The target is a BolA family transcriptional regulator from Haloferacales.

Target sequence: MDVSEIESLIEDGIEDAEATVSRPRSYDKNYEDSHFAAVVVSPAFDGKSLVQQHQLVYDSLGEKMTNEVHALEIKTYTPEEYAELEE

Starting nanobody, numbered sequentially along the chain: QVQLQESGGGLVQAGGSLRLSCAASGSVAIIIDMGWYRQAPGKQRELVAHSFLAGTTNYADSVKGRFTISRDNAKNTVYLQMNSLKPEDTAVYYCNADALVRRLTREDYWGQGTQVTVSS

The two are predicted to dock like this:
């Protein structure tokens, strides 16, 4: 599964979302193509618990989460929270 | 904006063990890889081990079977268990984190290093 496909699924499934999806640095050609990290910024996260926010991301991936994505670490932010990271 | 703090270095006899720790603090969206490099006097810095988010690991051939990397993502901390140490392992060990700090920016961070000395 391509990182751009994962980004598109997340952005299509969550209101006004921007997603950046990454793979690990690889020294080994046999490294599995199913490990990902996602940073997702959306106003839809406002007022939700962390568990609820992550569930929106998992729901956006649907069956691909269980079939093609074996490990996904997620960080979720509102736009305001993300802007504060620059401090 | 990310600070890495190493601990656990020291002097040990050949065949002994040490455990290194490195904790990341500061403002970071996500830490993608954490791991260890080392540099012996007169040599280039070389990879020892990396750990990716889901616990997938990558080791230099020279340490496979002797060193074990582990990672606690909740604490942004990486550990290196070094067993069966050899004089050739003597070096300054540097923690490294590859992090996503801004939406479009991926940055490397380095600790100050911790000395490991293995005596025969």
């Amino acid at each position: 599964m391509d990182v751009s496909e994962i980004e598109s699924l997340i952005e299509d499934g969550i209101e006004d979302a921007e997603a950046t999806v990454s793979r690990p640095r690889s020294y080994d050609k046999n490294y599995e193509d199913s490990h990902f990290a996602a940073v997702v910024v959306s106003p839809a996260f406002d007022g939700k618990s962390l568990v609820q926010q992550h569930q929106l991301v998992y729901d956006s991936l649907g069956e691909k989460m269980t079939n093609e994505v074996h490990a996904l670490e997620i960080k979720t932010y509102t736009p305001e929270e993300y802007a504060e990271l620059e401090e | 904006q990310v600070q890495l703090q190493e601990s656990g270095g020291g002097l040990v006899q050949a065949g002994g063990s040490l455990r290194l720790s490195c904790a990341a603090s500061g403002s970071v969206a996500i830490i993608i890889d954490m791991g260890w490099y080392r540099q012996a006097p007169g040599k280039q810095r070389e990879l020892v081990a990396h750990s990716f988010l889901a616990g997938t690991t990558n080791y230099a051939d020279s340490v496979k079977g002797r060193f074990t990397i582990s990672r606690d993502n909740a604490k942004n901390t990486v550990y290196l268990q070094m067993n069966s140490l050899k004089p050739e392992d003597t070096a300054v060990y540097y923690c490294n984190a590859d992090a996503l700090v801004r939406r479009l920016t991926r940055e490397d961070y380095w600790g100050q290093g911790t000395q490991v000395t293995v005596s025969s």

All structures and binding effects described here are computed, not measured.

The first design makes the replacement N58->G in the binder's CDR2. The starting nanobody cannot be placed reliably on the target, so what N58 touches is unknown. If tested, this design should come out about level with the start. Its placement is equally uncertain, which leaves no contacts to interpret. The starting sequence remains the baseline, the design on which the next replacement is made.

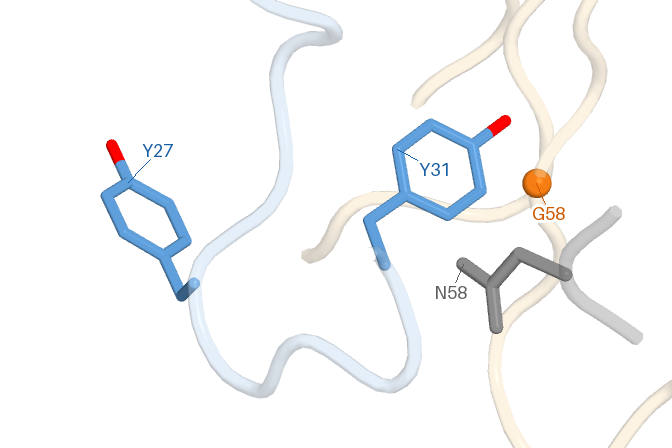
N58->G near target Y27 and Y31, with the old side chain in gray, the new one in orange and target residues in blue. In every panel, a dashed line is a polar contact in that particular model; some don't hold up in repeat predictions, and the text doesn't count them.

L53->N exchanges a CDR2 leucine, whose partners are also unknown, for a polar amide. Against the target, this variant is predicted to perform worse than the baseline. It has no dependable pose either, so a preference for a nonpolar side chain here is only a tentative inference.

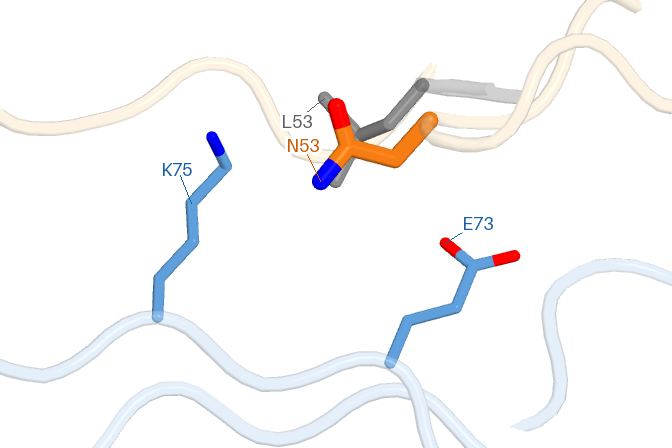
L53->N near target E73 and K75, with the old binder laid onto the new pose.

V28->I adds a methylene group to a CDR1 residue with no assignable contacts. In silico, the replacement should raise affinity for the target. The binder now takes a defined position, with I28 just grazing target Y77 and L85. Such light contact hardly explains the gain, though the larger side chain may help shape the loop. I28 joins the baseline.

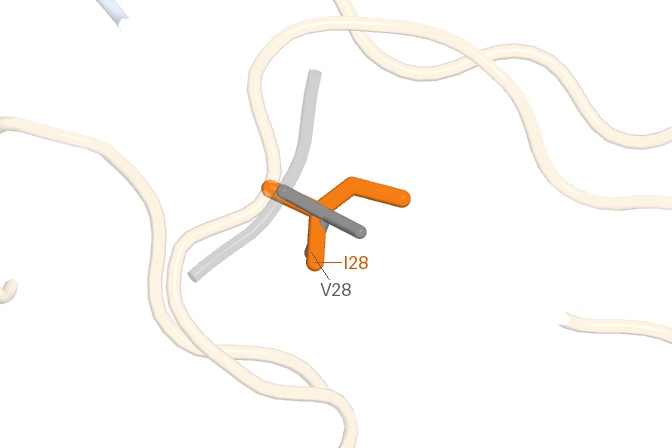
V28->I, with no target residue close enough to be drawn.

L53->D puts a negative charge where the binder's leucine now rests against target A37 and E73. The predicted outcome is a loss of affinity. The pose becomes uncertain again, plausibly because aspartate gives up nonpolar packing and brings a like charge close to target E73.

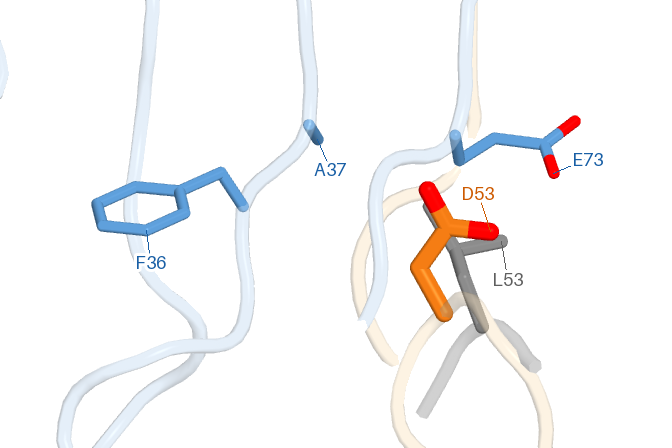
L53->D near target F36, A37 and E73, with the variant laid onto the earlier design's pose.

L53->M offers the same target residues, A37 and E73, an unbranched, flexible side chain. Adding it to the binder should make predicted binding tighter. M53 keeps the contact with target E73, while binder I32 picks up target A37. Unlike asparagine and aspartate, methionine preserves nonpolar character, and its flexibility may let nearby residues settle. M53 is carried forward with I28.

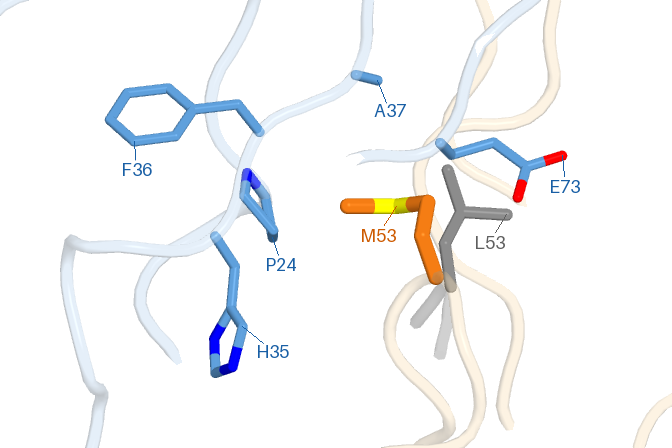
L53->M among target P24, H35, F36, A37 and E73.

R103->W places a large aromatic ring in CDR3, where the arginine only brushes target Y82. With this replacement, the modelled complex seems more loosely bound. W103 lies against target E18, V41, P79 and Y82, and hydrogen-bonds to E18 and, through its backbone, to E86. However, the pose shifts: binder A29 loses its backbone hydrogen bond to target Y77, and binder I30 moves from target A37 and E73 to Y77 and L85. The new local contacts probably fail to repay this disturbance of CDR1.

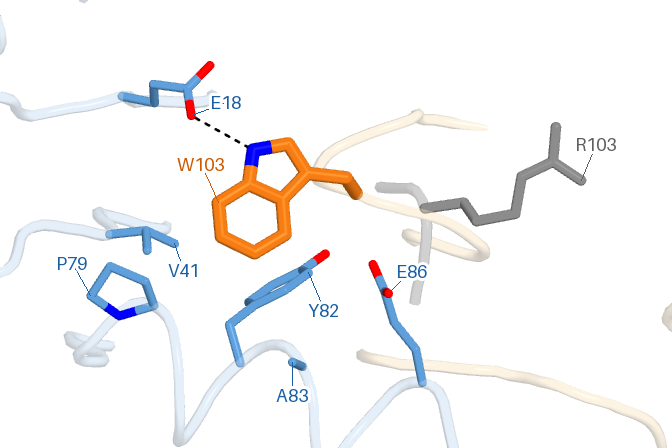
R103->W with target E18, V41, P79, Y82, A83 and E86.

I32->V shortens a CDR1 side chain that sits against target P24 and A37. If tested, this design is expected to fall far behind the baseline. No reliable pose remains. Valine is just as nonpolar in character, so the likely problem is reach: isoleucine's extra carbon may be needed to fill this space.

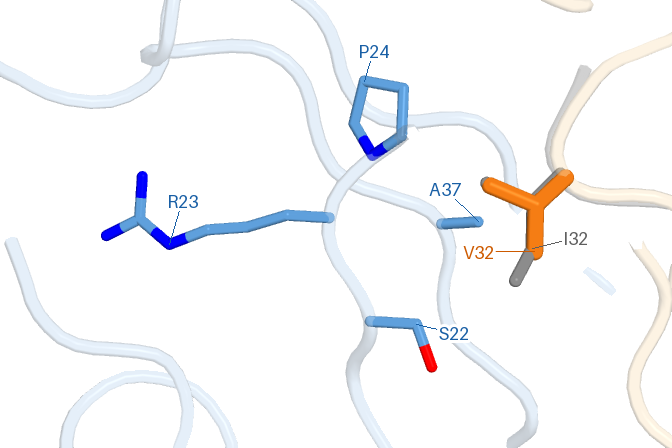
I32->V beside target S22, R23, P24 and A37.

F52->N replaces a CDR2 ring that leans on target P24 with a small amide. The variant is predicted to perform far worse than the baseline, and it cannot be positioned with confidence. Aromatic rings pack well against proline, and asparagine probably offers too little nonpolar surface to do the same job.

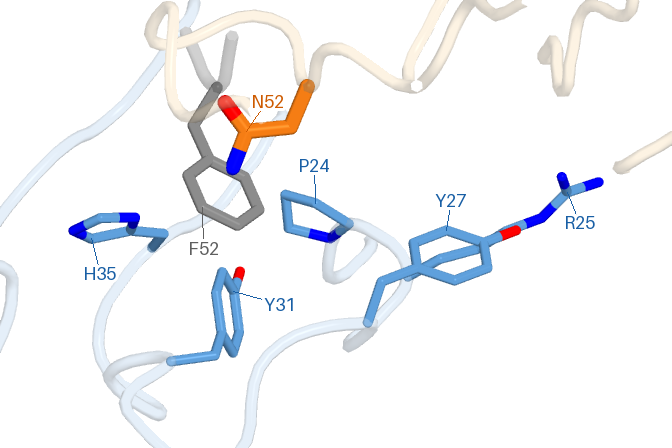
F52->N with target P24, R25, Y27, Y31 and H35.

S27->R changes a CDR1 serine that touches target E86 and hydrogen-bonds to its backbone. In silico, this should raise affinity greatly. Binder R27 lies along target L85 and E87 and hydrogen-bonds to the E87 backbone. Elsewhere, the backbone of binder R103 gains a hydrogen bond to target E86, while binder R102 stops packing against target L85. A long, positive side chain plausibly suits this acidic end of the target, although no salt bridge is modelled for it. The baseline now carries R27, I28 and M53.

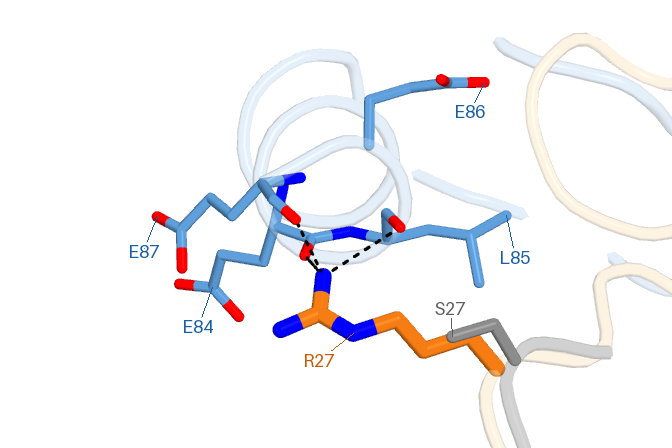
S27->R beside target E84, L85, E86 and E87.

A54->D adds a carboxylate to a CDR2 alanine tucked against target A71, L72 and E73. The prediction is a large loss of affinity. D54 instead hydrogen-bonds to target Y31, which binder F52 and T56 also now touch, and binder D108 gains a salt bridge with target R25. Meanwhile F52 loses target H35 and F36, and binder I30 loses target I74. Aspartate is probably too large for the alanine's place, and poorly matched in charge to target E73.

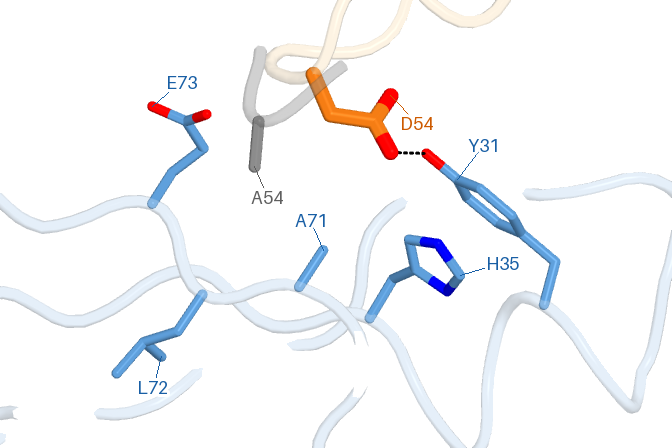
A54->D among target Y31, H35, A71, L72 and E73.

A29->Y enlarges a CDR1 residue whose backbone hydrogen-bonds to target Y77. Adding the tyrosine is expected to make binding much weaker. The binder no longer has a trustworthy placement. The ring may simply lack room where the main chain must approach the target so closely.

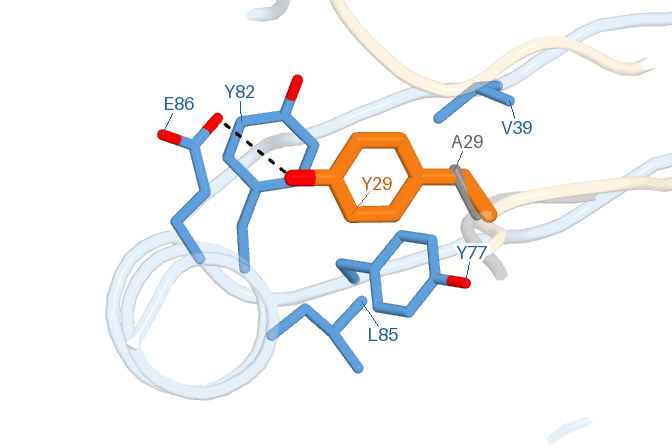
A29->Y with target V39, Y77, Y82, L85 and E86.

R103->G removes the side chain of the CDR3 residue whose backbone now bonds to target E86. With glycine here, the computed complex seems far more loosely bound. That bond disappears, and G103 only skims target Y82. Binder R27 and R102 gain hydrogen bonds to the target backbone at E86 and Y82, respectively, but binder I30 loses target I74 and binder F52 loses target E73. Since tryptophan also fared poorly, arginine may support a loop arrangement that neither a bulky ring nor flexible glycine preserves.

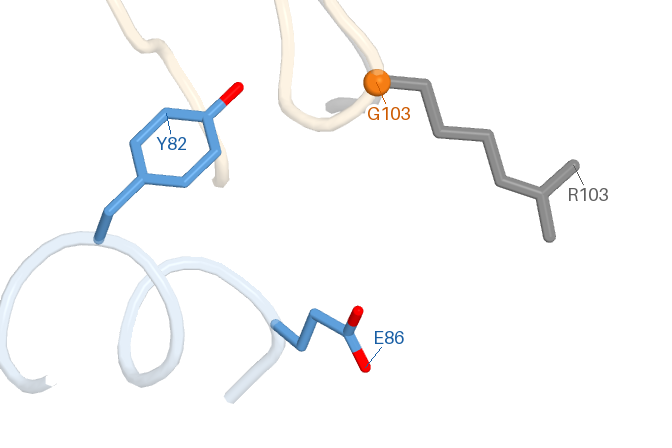
R103->G near target Y82 and E86.

L100->F puts a ring on a CDR3 position in faint contact with target T20, S22 and V39. In a test, it would be predicted to come out far behind the baseline. F100 does sit more firmly on target T20 and S22, but binder I30 parts from target I74 and binder A54 from target E73. The added bulk may ease the other loops off their sites.

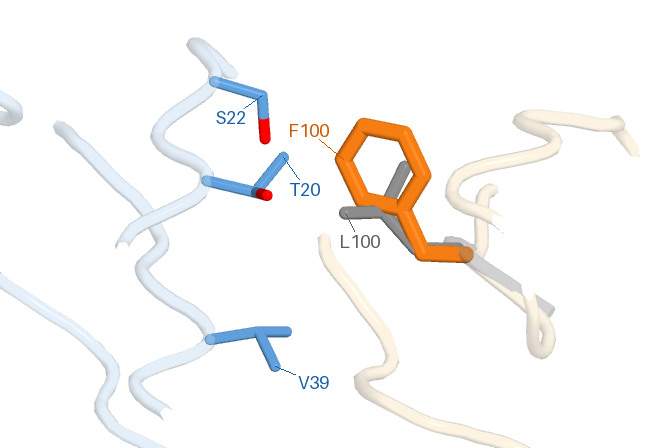
L100->F beside target T20, S22 and V39.

L104->E introduces a charge where a CDR3 leucine nestles against target T20, V39 and Y82. Against the target, this variant performs far worse than the baseline in the predictions. E104 keeps only a glancing contact with T20. Binder A29, I32 and L100 gain packing on target V39, S22 and T20, respectively, but the links from binder F52 to target E73 and binder R103 to target E86 are lost. This largely nonpolar patch probably cannot compensate a carboxylate for leaving water.

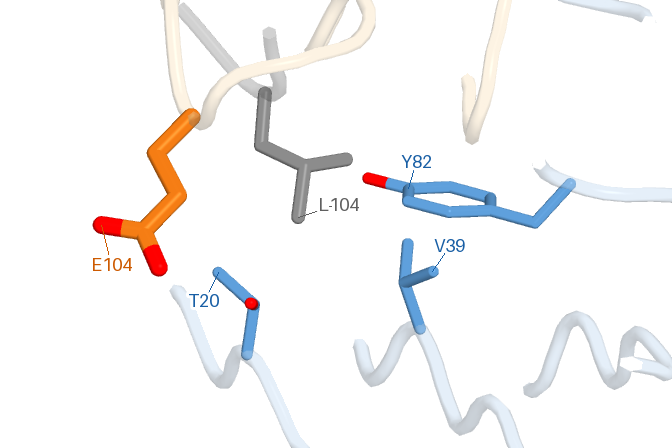
L104->E with target T20, V39 and Y82.

A29->V adds a small branch at the binder residue that bonds through its backbone to target Y77. In silico, this should lower affinity sharply. V29 keeps the bond and adds packing against target V39, Y77 and Y82, while binder I30 loses target I74. These contacts do not readily explain so large a drop. Together with the tyrosine result, it suggests that position 29 needs to stay small.

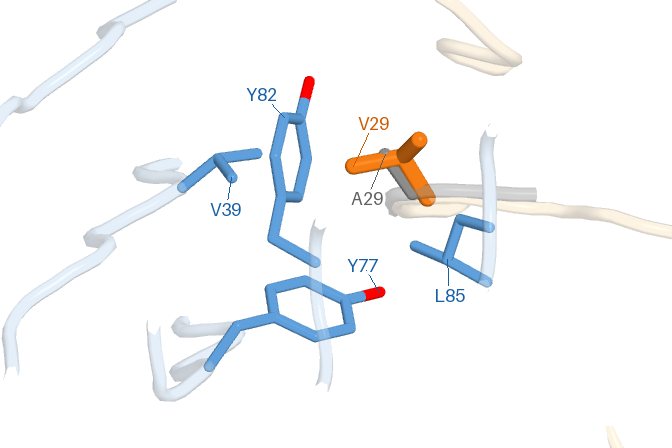
A29->V among target V39, Y77, Y82 and L85.

F52->Y adds a hydroxyl to the CDR2 ring, which in the current baseline touches target P24, H35, F36, A71 and E73. The predicted outcome is a loss of affinity. Y52 retains only P24. Binder T56 gains target Y31, but binder L47 loses target Y27, binder A54 loses target E73, and binder R27 loses its hydrogen bond to target E87. Accommodating the hydroxyl may displace the ring, with effects that spread across the interface.

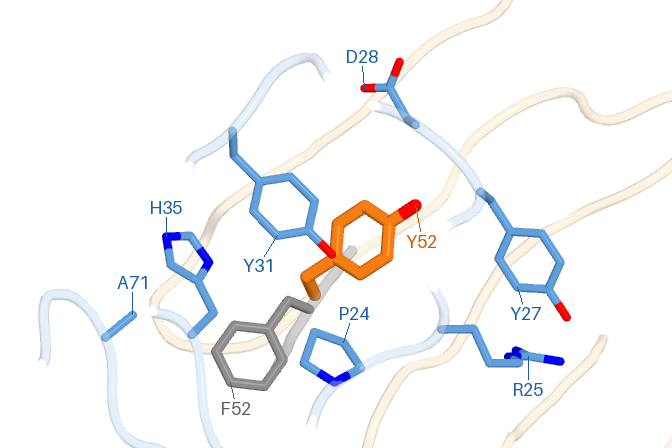
F52->Y with target P24, R25, Y27, D28, Y31, H35 and A71.

L104->M keeps the binder side chain facing target T20, V39 and Y82 nonpolar but removes its branch. This replacement is predicted to make binding much weaker. M104 scarcely reaches T20, and binder F52 loses target E73. Glutamate and methionine both give up the same packing, so leucine's shape appears to matter as well as its lack of charge.

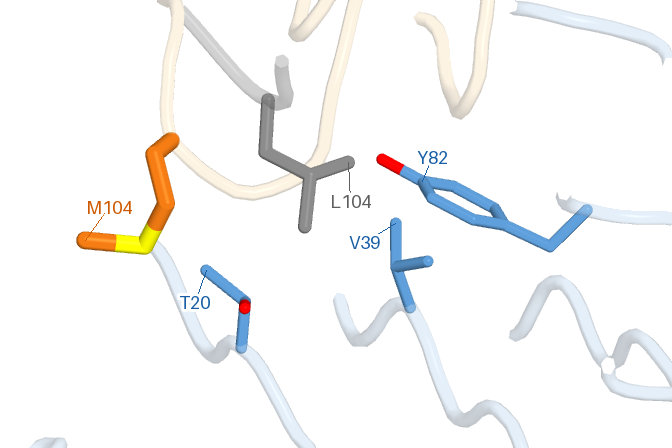
L104->M beside target T20, V39 and Y82.

F52->I substitutes a branched aliphatic group for the binder ring that spans target P24, H35, F36, A71 and E73. With isoleucine, the modelled complex seems more loosely bound. I52 holds only P24, and binder A54 loses target E73, although binder M53 gains target P24 and F36 and binder I32 gains target S22. Like asparagine and tyrosine, isoleucine apparently cannot reproduce the fit of a plain, flat ring.

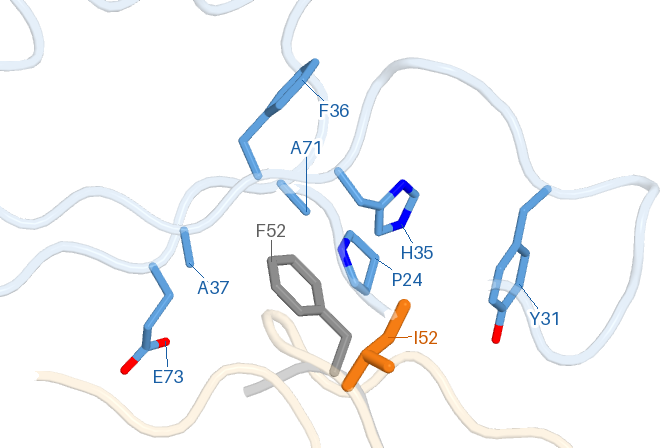
F52->I among target P24, Y31, H35, F36, A37, A71 and E73.

D33->S removes a CDR1 carboxylate that forms a salt bridge with target R25 and hydrogen-bonds to its backbone. If tested, this design should trail the baseline by a wide predicted margin. Its position on the target becomes uncertain. Serine is shorter and neutral, so it probably cannot replace an anchor that engages both the charge and the main chain of the arginine.

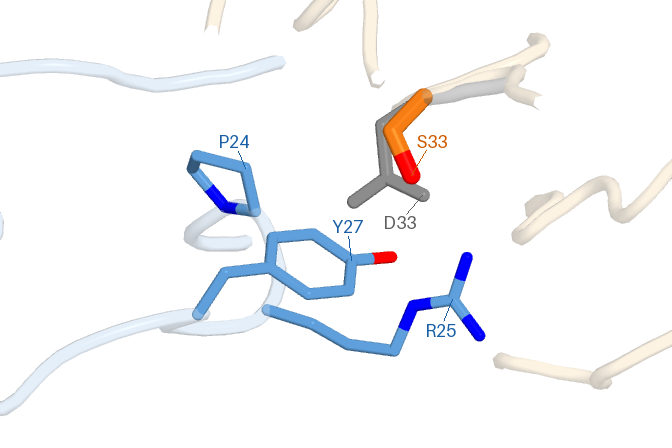
D33->S near target P24, R25 and Y27, with the variant laid onto the earlier design's pose.

The best design overall combines S27->R, V28->I and L53->M. It is predicted to bind far better than the start, through a confidently modelled interface.

Final sequence: QVQLQESGGGLVQAGGSLRLSCAASGRIAIIIDMGWYRQAPGKQRELVAHSFMAGTTNYADSVKGRFTISRDNAKNTVYLQMNSLKPEDTAVYYCNADALVRRLTREDYWGQGTQVTVSS

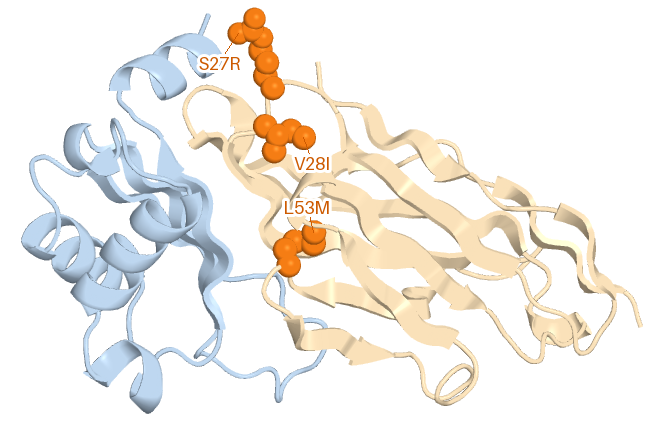
The whole final complex, with the target in pale blue, the binder in pale orange and the side chains that differ from the start as orange spheres.

The predictions favor a binder that lays closely fitted nonpolar side chains across the target's strands and the neighboring loop. Binder I30 covers target A37, V39, E73, I74 and K75, and a full-length isoleucine at binder position 32 meets target P24 and A37. In CDR2, the preferences are phenylalanine at 52, methionine at 53 and a small alanine at 54. In CDR3, leucine at 104 suits target T20, V39 and Y82. Binder I28 and L100 are preferred to the alternatives tried, despite little direct contact.

Polar anchors flank this packing. Target R25 pairs with binder D33, and also with binder D98 and N96, which were not varied. The target's acidic end favors arginine at binder position 27, alongside hydrogen bonds from binder R102 and R103 to target E86. Alanine at binder position 29 supplies a backbone bond to target Y77 with little bulk.

The predictions argue against polar or acidic replacements at binder positions 52 to 54, extra bulk at 29 or 100, trimming I32, neutralizing D33, and exchanging R103 or L104. Above all, new contacts at one position often come with losses elsewhere, so a replacement is best judged by its effect on the whole interface.